The surface that the binder covers on this target, a rhodanese-like domain-containing protein from Clostridia, has two parts. One is the amino-terminal helix, where leucines and isoleucines lie among lysines. The other is a patch from later in the chain that mixes polar, charged and nonpolar side chains.

The target sequence is: MLKKIKNILLYRNLEGKDITYDTAKKIIKKERECYLIDVRSKQEYEEGHLQGAINICLYDMEKNIEKKVKNRQAKIILYCASGVRSKKAREILENMGYKDVYSLKYGILGVN

The binder is a helical minibinder of 94 residues, which starts as: SPAELARALQDFVAMLDEVARRVSGEAKRELERLFKRFVQFLKKISEEEDDVDNEENVREFREILRKVREAASKVGELGRRLRRALREFRRALN

All structures and binding effects described here are predicted by computation, and none comes from experiment. In the starting model, the binder's first and second helices reach both parts of the surface, while its third and fourth helices and the loop after the second meet the target's amino-terminal end. Each round makes one replacement in the running best, the most favorable design up to that point.

When histidine in place of Val13 is introduced into the starting design, predicted binding to the target improves. Valine, on the binder's first helix, only grazes the target's Ser82 and Val84. Histidine rests against both and forms a hydrogen bond with Ser82, which suggests that a longer side chain with a polar ring suits this partly polar spot. The binder's Asp17 also ceases to lie close to the like charge of the target's Glu44. His13 is carried forward.

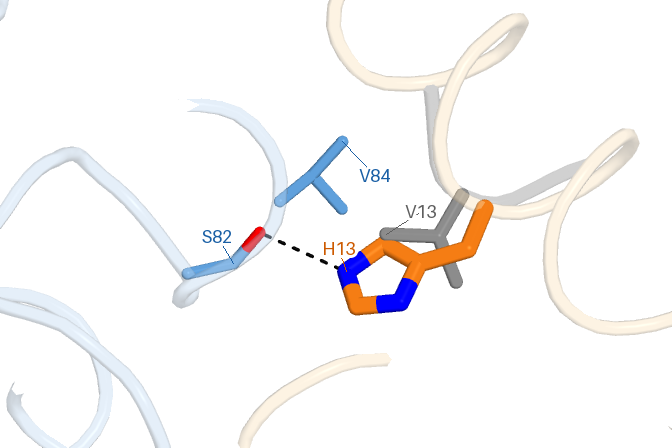
Histidine (orange) in place of the binder's Val13 (gray), with the target's Ser82 and Val84 in blue. In every panel, a dashed line is a polar contact in that particular model; the text follows the consensus of the predictions, so the two can differ.

All told, the variant with glutamine in place of Glu30 is predicted to bind the target no differently. Neither residue makes a lasting contact with the target from this position on the second helix, so removing the charge has no evident interaction to alter. Glu30 stays.

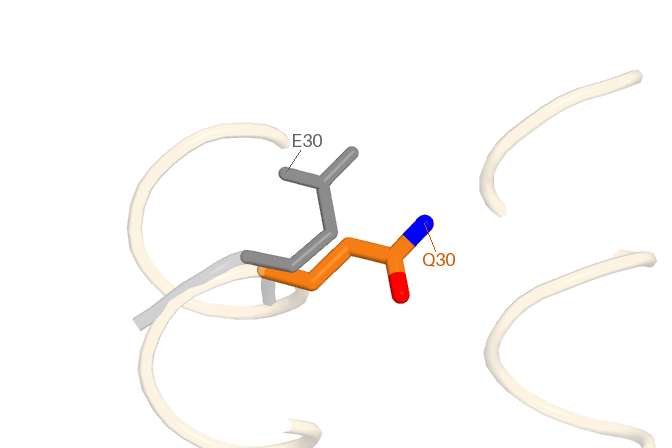
Glutamine in place of the binder's Glu30, with no target residue near enough to be drawn.

If you put phenylalanine in place of Lys36, computed binding to the target stays put. Both side chains lean from the second helix onto the target's Leu109. The hydrocarbon stem of lysine may already supply all the nonpolar surface that this contact can use, and the running best keeps it.

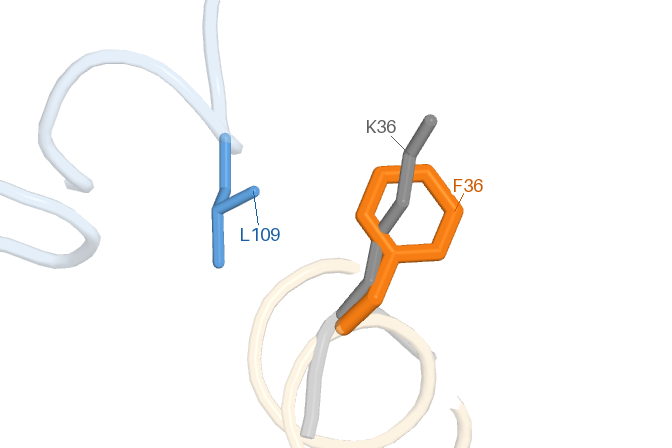
Phenylalanine in place of the binder's Lys36, beside the target's Leu109.

When glutamate in place of Asp50 is introduced into the running best, modelled binding holds steady. This residue lies in the loop after the second helix, and either acid only brushes the target's Lys6. The extra methylene group brings no firmer contact, and Asp50 remains.

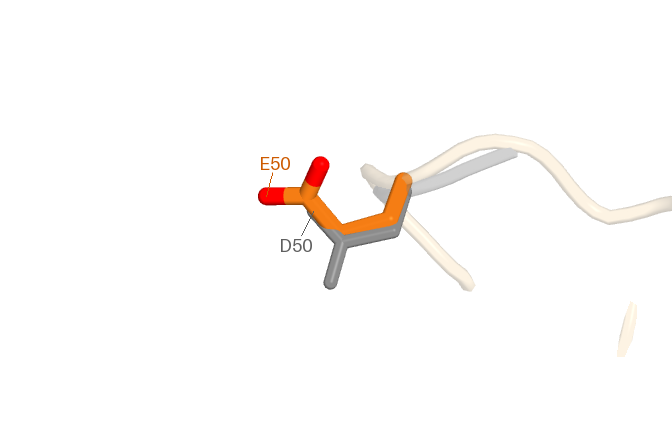
Glutamate in place of the binder's Asp50, with no target residue within drawing range.

The variant with glutamate in place of Ser46 is, all told, predicted to bind the target more strongly. Serine, on the second helix, touches the target's Leu9 and hydrogen-bonds to its Tyr106. Glutamate keeps both interactions, lies against the target's Leu10, Lys105 and Tyr106, and forms a salt bridge with Lys105. The binder's Leu42 also comes to rest on Tyr106. The new charge pair is a plausible source of the gain, since it is something a neutral hydroxyl cannot offer. Glu46 joins His13 in the running best.

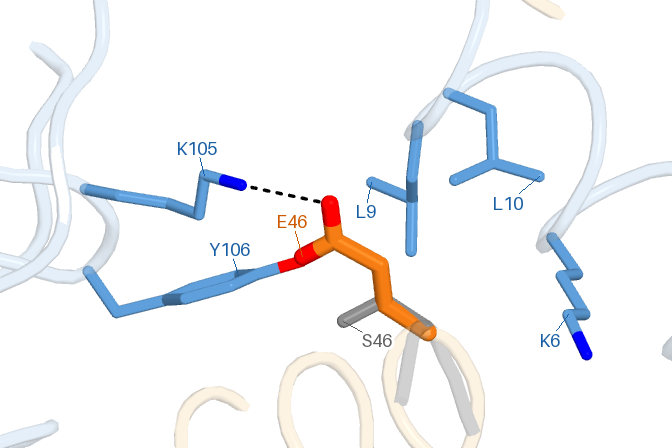
Glutamate in place of the binder's Ser46, among the target's Lys6, Leu9, Leu10, Lys105 and Tyr106.

If you put asparagine in place of Asp50, expected binding stays where it is. The neutral amide has the same glancing contact with the target's Lys6 as the acid, so the charge at this loop position seems to matter little. Elsewhere the binder's Ile45 gains a contact with the target's Leu9, without evident benefit. The replacement is set aside.

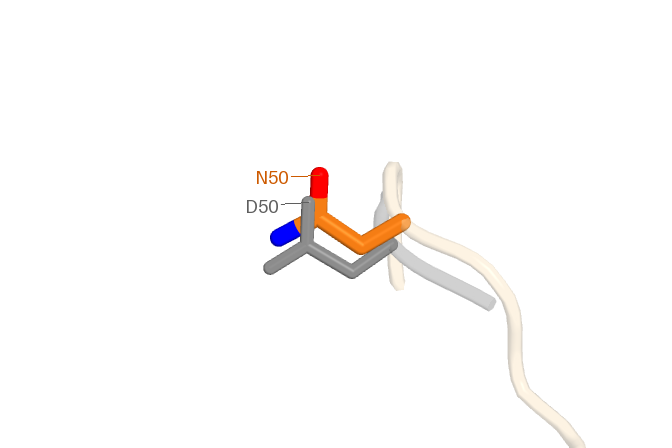
Asparagine in place of the binder's Asp50, with no target residue close enough to appear.

When valine in place of Arg21 is introduced, predicted binding is essentially unchanged. Arginine, on the first helix, lies against the target's Arg85, bringing two positive charges together. Valine removes that pairing but scarcely reaches the target's Arg85 or Glu44. Relief from repulsion may be offset by lost packing, and small contact changes elsewhere do not tip the balance. Arg21 stays.

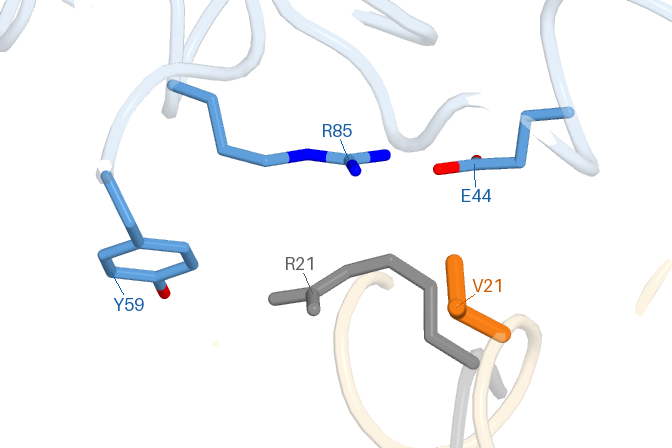
Valine in place of the binder's Arg21, with the target's Glu44, Tyr59 and Arg85.

All told, the variant with proline in place of Glu46 is predicted to bind the target far more weakly. The complex cannot be modelled reliably, so no new contacts can be set against the old. Proline has no charge to offer the target's Lys105, and it lacks the backbone amide hydrogen on which a helix depends. Distortion of the binder's second helix may therefore add to the loss of the salt bridge. Glu46 is retained.

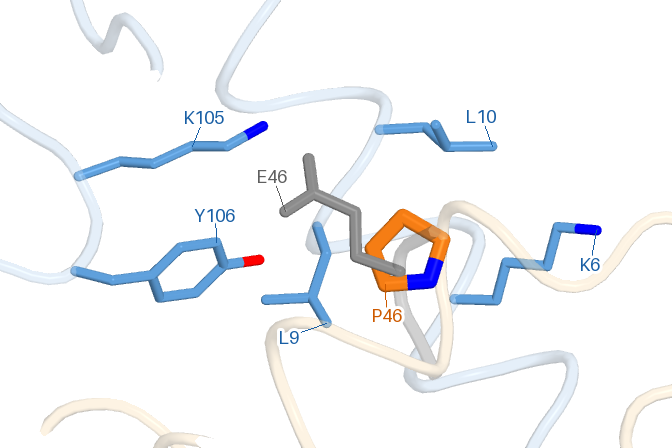
Proline in place of the binder's Glu46, with the target's Lys6, Leu9, Leu10, Lys105 and Tyr106.

If you put serine in place of Glu49, computed binding stays put. Long and charged or short and neutral, this loop residue only skims the target's Lys6. A contact gained between the binder's Leu93 and the target's Met1 makes no discernible difference, and the running best is unchanged.

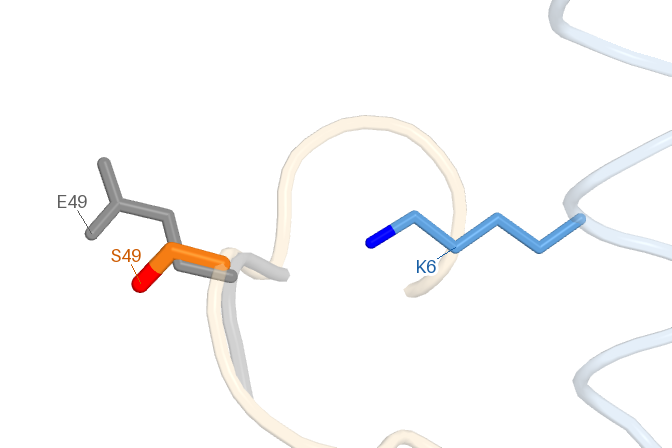
Serine in place of the binder's Glu49, near the target's Lys6.

When serine in place of Val39 is introduced into the running best, predicted binding declines sharply. Valine, on the second helix, nestles among the target's Ser82, Tyr106 and Leu109. Serine loses Tyr106 and hardly reaches the other two. Its neighbors suffer too: the binder's Gln40 loses its hydrogen bond to the backbone of the target's Leu109, and the binder's Leu42 leaves Tyr106. The likely reading is that valine fills a largely nonpolar hollow and steadies the contacts around it, which a smaller, polar residue cannot do. Val39 is kept.

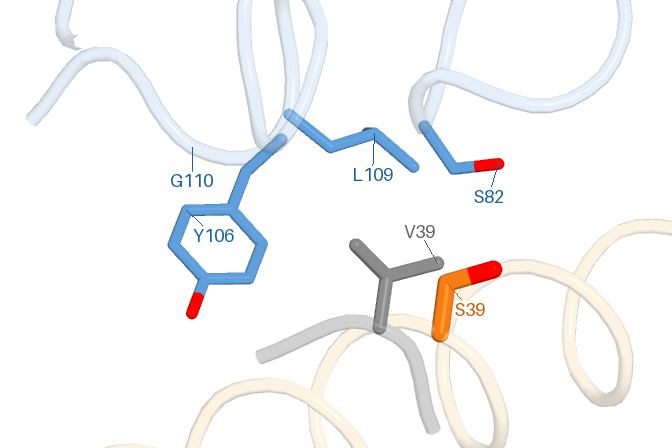
Serine in place of the binder's Val39, with the target's Ser82, Tyr106, Leu109 and Gly110.

On balance, the variant with leucine in place of Phe35 is predicted to bind the target more strongly. Phenylalanine, on the second helix, contacts the target's Ala81, Ser82 and Leu109, and leucine keeps only the latter two. New hydrogen bonds appear elsewhere, however: the binder's His13 bonds to the backbone of the target's Ser82, its Asp17 to that same serine, and its Lys43 to the backbone of the target's Gly110, in exchange for a packing contact. A backbone hydrogen bond from the binder's Ala6 to the target's Arg12 is lost. The smaller side chain may let the surrounding polar groups settle into better positions. Leu35 is carried forward with His13 and Glu46.

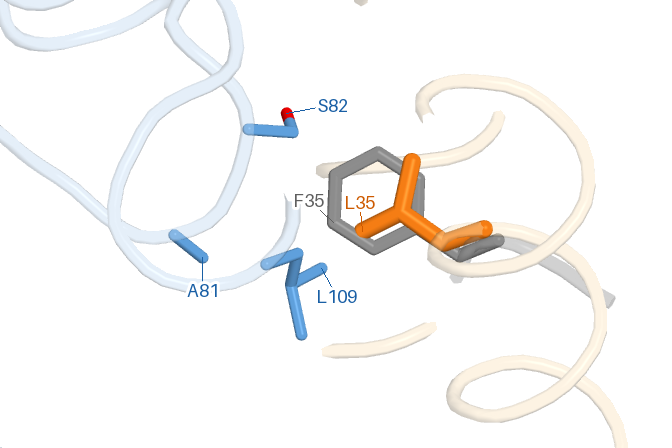
Leucine in place of the binder's Phe35, with the target's Ala81, Ser82 and Leu109.

If you put valine in place of Pro2, modelled binding stays about level. At the start of the first helix, either residue makes only marginal contact with the target's Ile8. Proline is usually well tolerated in a helix's first turn, so there may be little to gain by removing it. Pro2 remains.

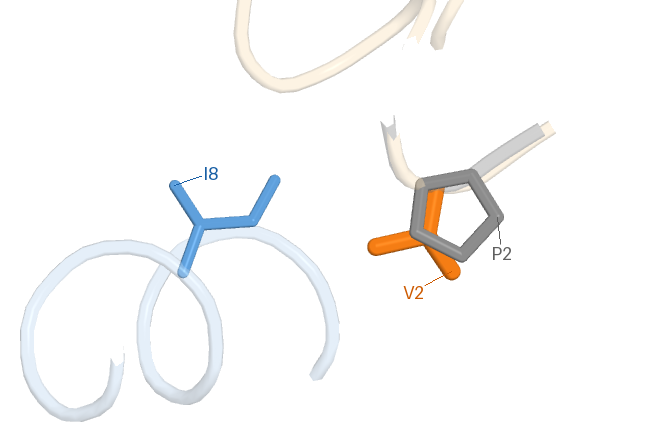
Valine in place of the binder's Pro2, near the target's Ile8.

When alanine in place of Glu46 is introduced, predicted binding declines. Alanine still touches the target's Leu9, but gives up the salt bridge to Lys105, the hydrogen bond to Tyr106 and the rest of glutamate's packing. The binder's Leu42 also parts from the target's Tyr106. Because alanine is comfortable in a helix, this round points to the lost side-chain interactions as the cause. Glu46 stays.

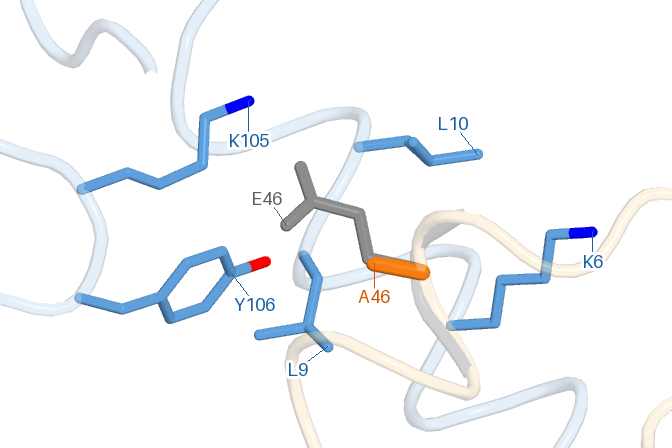
Alanine in place of the binder's Glu46, with the target's Lys6, Leu9, Leu10, Lys105 and Tyr106.

All told, the variant with aspartate in place of Glu46 is expected to bind the target no differently. The shorter acid no longer lies against the target's Leu9 and Leu10, yet it preserves the salt bridge to Lys105 and the hydrogen bond to Tyr106. This suggests that the carboxylate matters more than the length of its stem. Other shifts, including new backbone hydrogen bonds from the binder's Ile45 and Asp46 to the target's Lys6, may also make up for the lost packing. The running best keeps glutamate.

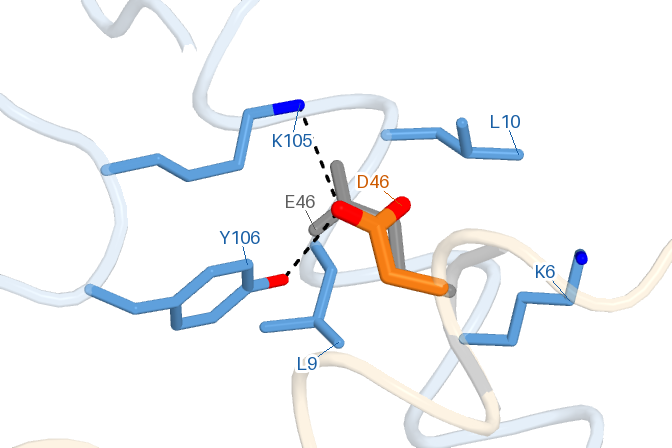
Aspartate in place of the binder's Glu46, with the target's Lys6, Leu9, Leu10, Lys105 and Tyr106.

If you put lysine in place of His13, computed binding goes down. Lysine still touches the target's Val84 and bonds to the backbone of Ser82, but loses histidine's packing on that serine and the hydrogen bond to its side chain. It also brings a positive charge near the target's Arg12, and the binder's Leu42 slips off the target's Tyr106. Repulsion and a poorer fit probably both contribute. His13 is retained.

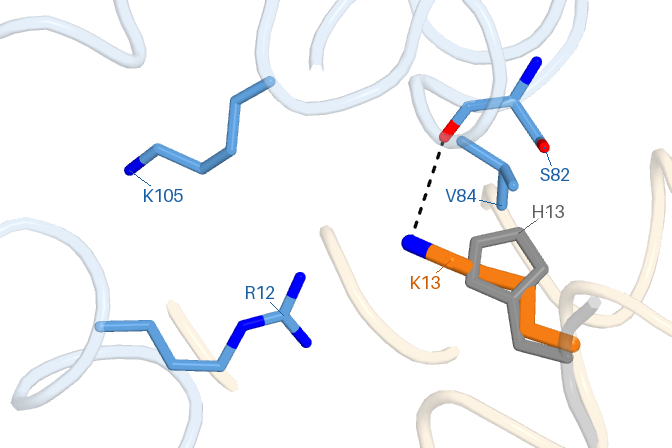
Lysine in place of the binder's His13, with the target's Arg12, Ser82, Val84 and Lys105.

When methionine in place of Lys36 is introduced, predicted binding holds steady. Methionine rests on the target's Leu109, as lysine and phenylalanine do. With such different side chains performing alike, this contact appears indifferent to their charge and shape. Lys36 stays.

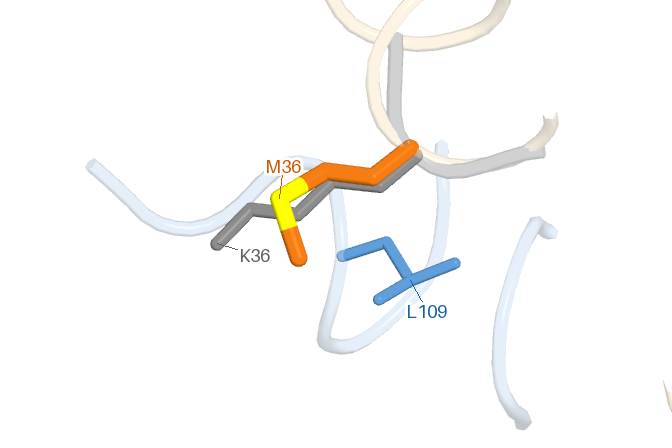
Methionine in place of the binder's Lys36, beside the target's Leu109.

Overall, the variant with isoleucine in place of Leu93 is modelled as binding no differently. Leucine, on the fourth helix, contacts the target's Met1 and Ile5, whereas isoleucine reaches only Met1. The lost contact may be minor, or it may be balanced by a new one between the binder's Ala14 and the target's Val84. Leu93 remains.

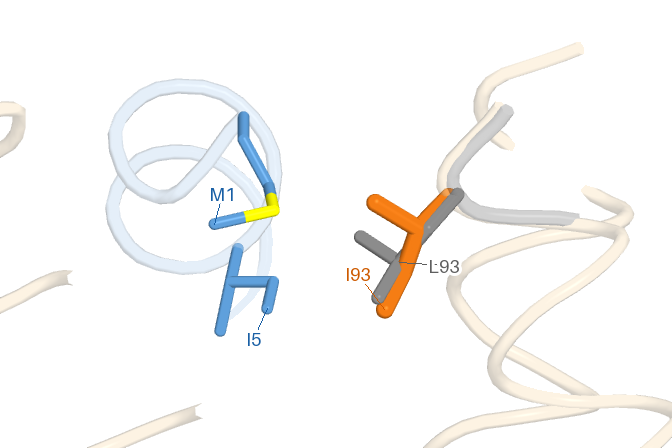
Isoleucine in place of the binder's Leu93, with the target's Met1 and Ile5.

If you put isoleucine in place of Phe61, predicted binding stays put. From the third helix, phenylalanine spans the target's Met1, Leu2 and Ile5, while isoleucine meets Leu2 alone. The contacts do not explain why this loss costs so little. Phe61 is kept.

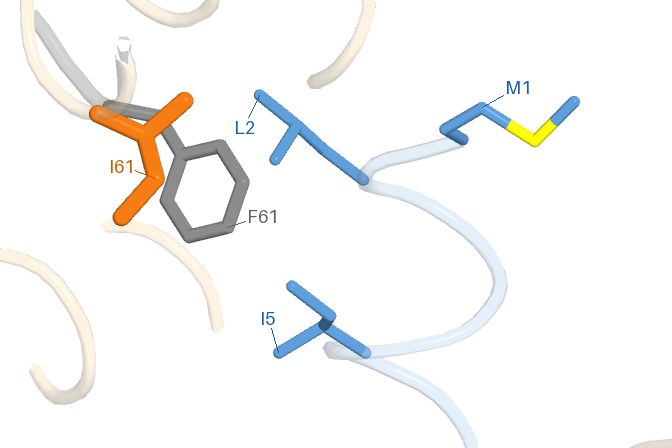
Isoleucine in place of the binder's Phe61, with the target's Met1, Leu2 and Ile5.

The best design overall carries histidine in place of Val13, leucine in place of Phe35 and glutamate in place of Ser46. Its predicted binding is far better than that of the starting design, and its interface is modelled with confidence.

Its sequence is: SPAELARALQDFHAMLDEVARRVSGEAKRELERLLKRFVQFLKKIEEEEDDVDNEENVREFREILRKVREAASKVGELGRRLRRALREFRRALN

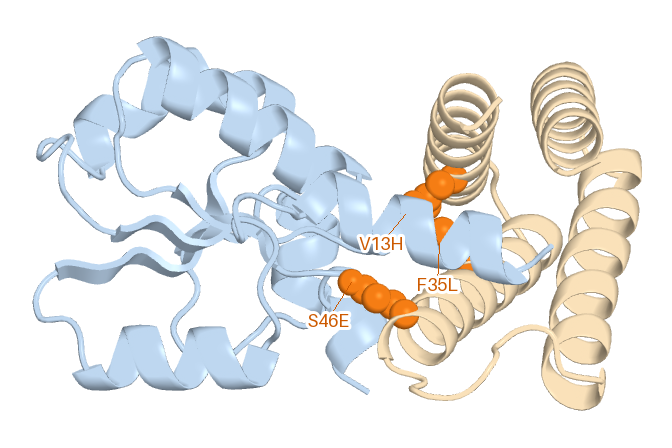
The whole final complex, with the target in pale blue, the binder in pale orange, and the binder's His13, Leu35 and Glu46 side chains as orange spheres.

Against this target, the predictions favor a close chemical match to the patch formed by its Ser82, Val84, Lys105, Tyr106 and Leu109, and binder positions 13, 35, 39 and 46 carry that match. Position 13 does best with histidine, which can both pack and hydrogen-bond at the target's Ser82. Position 35 favors leucine over the bulkier phenylalanine, and position 39 favors a compact nonpolar side chain, as in valine. Position 46 calls for an acid, either glutamate or aspartate, to pair with the target's Lys105 and bond to its Tyr106.

The target's amino-terminal end is covered by nonpolar binder residues, including Phe41, Ile45, Phe61, Phe89 and Leu93, while the binder's Asp53 hydrogen-bonds to its backbone. Of these, only positions 61 and 93 are tested, and both tolerate isoleucine. The replacements tried at binder positions 2, 21, 30, 36, 49 and 50 make little predicted difference. What the predictions advise against is a small polar residue at position 39, a lysine at position 13 near the target's Arg12, and loss of the acid at position 46, above all to proline.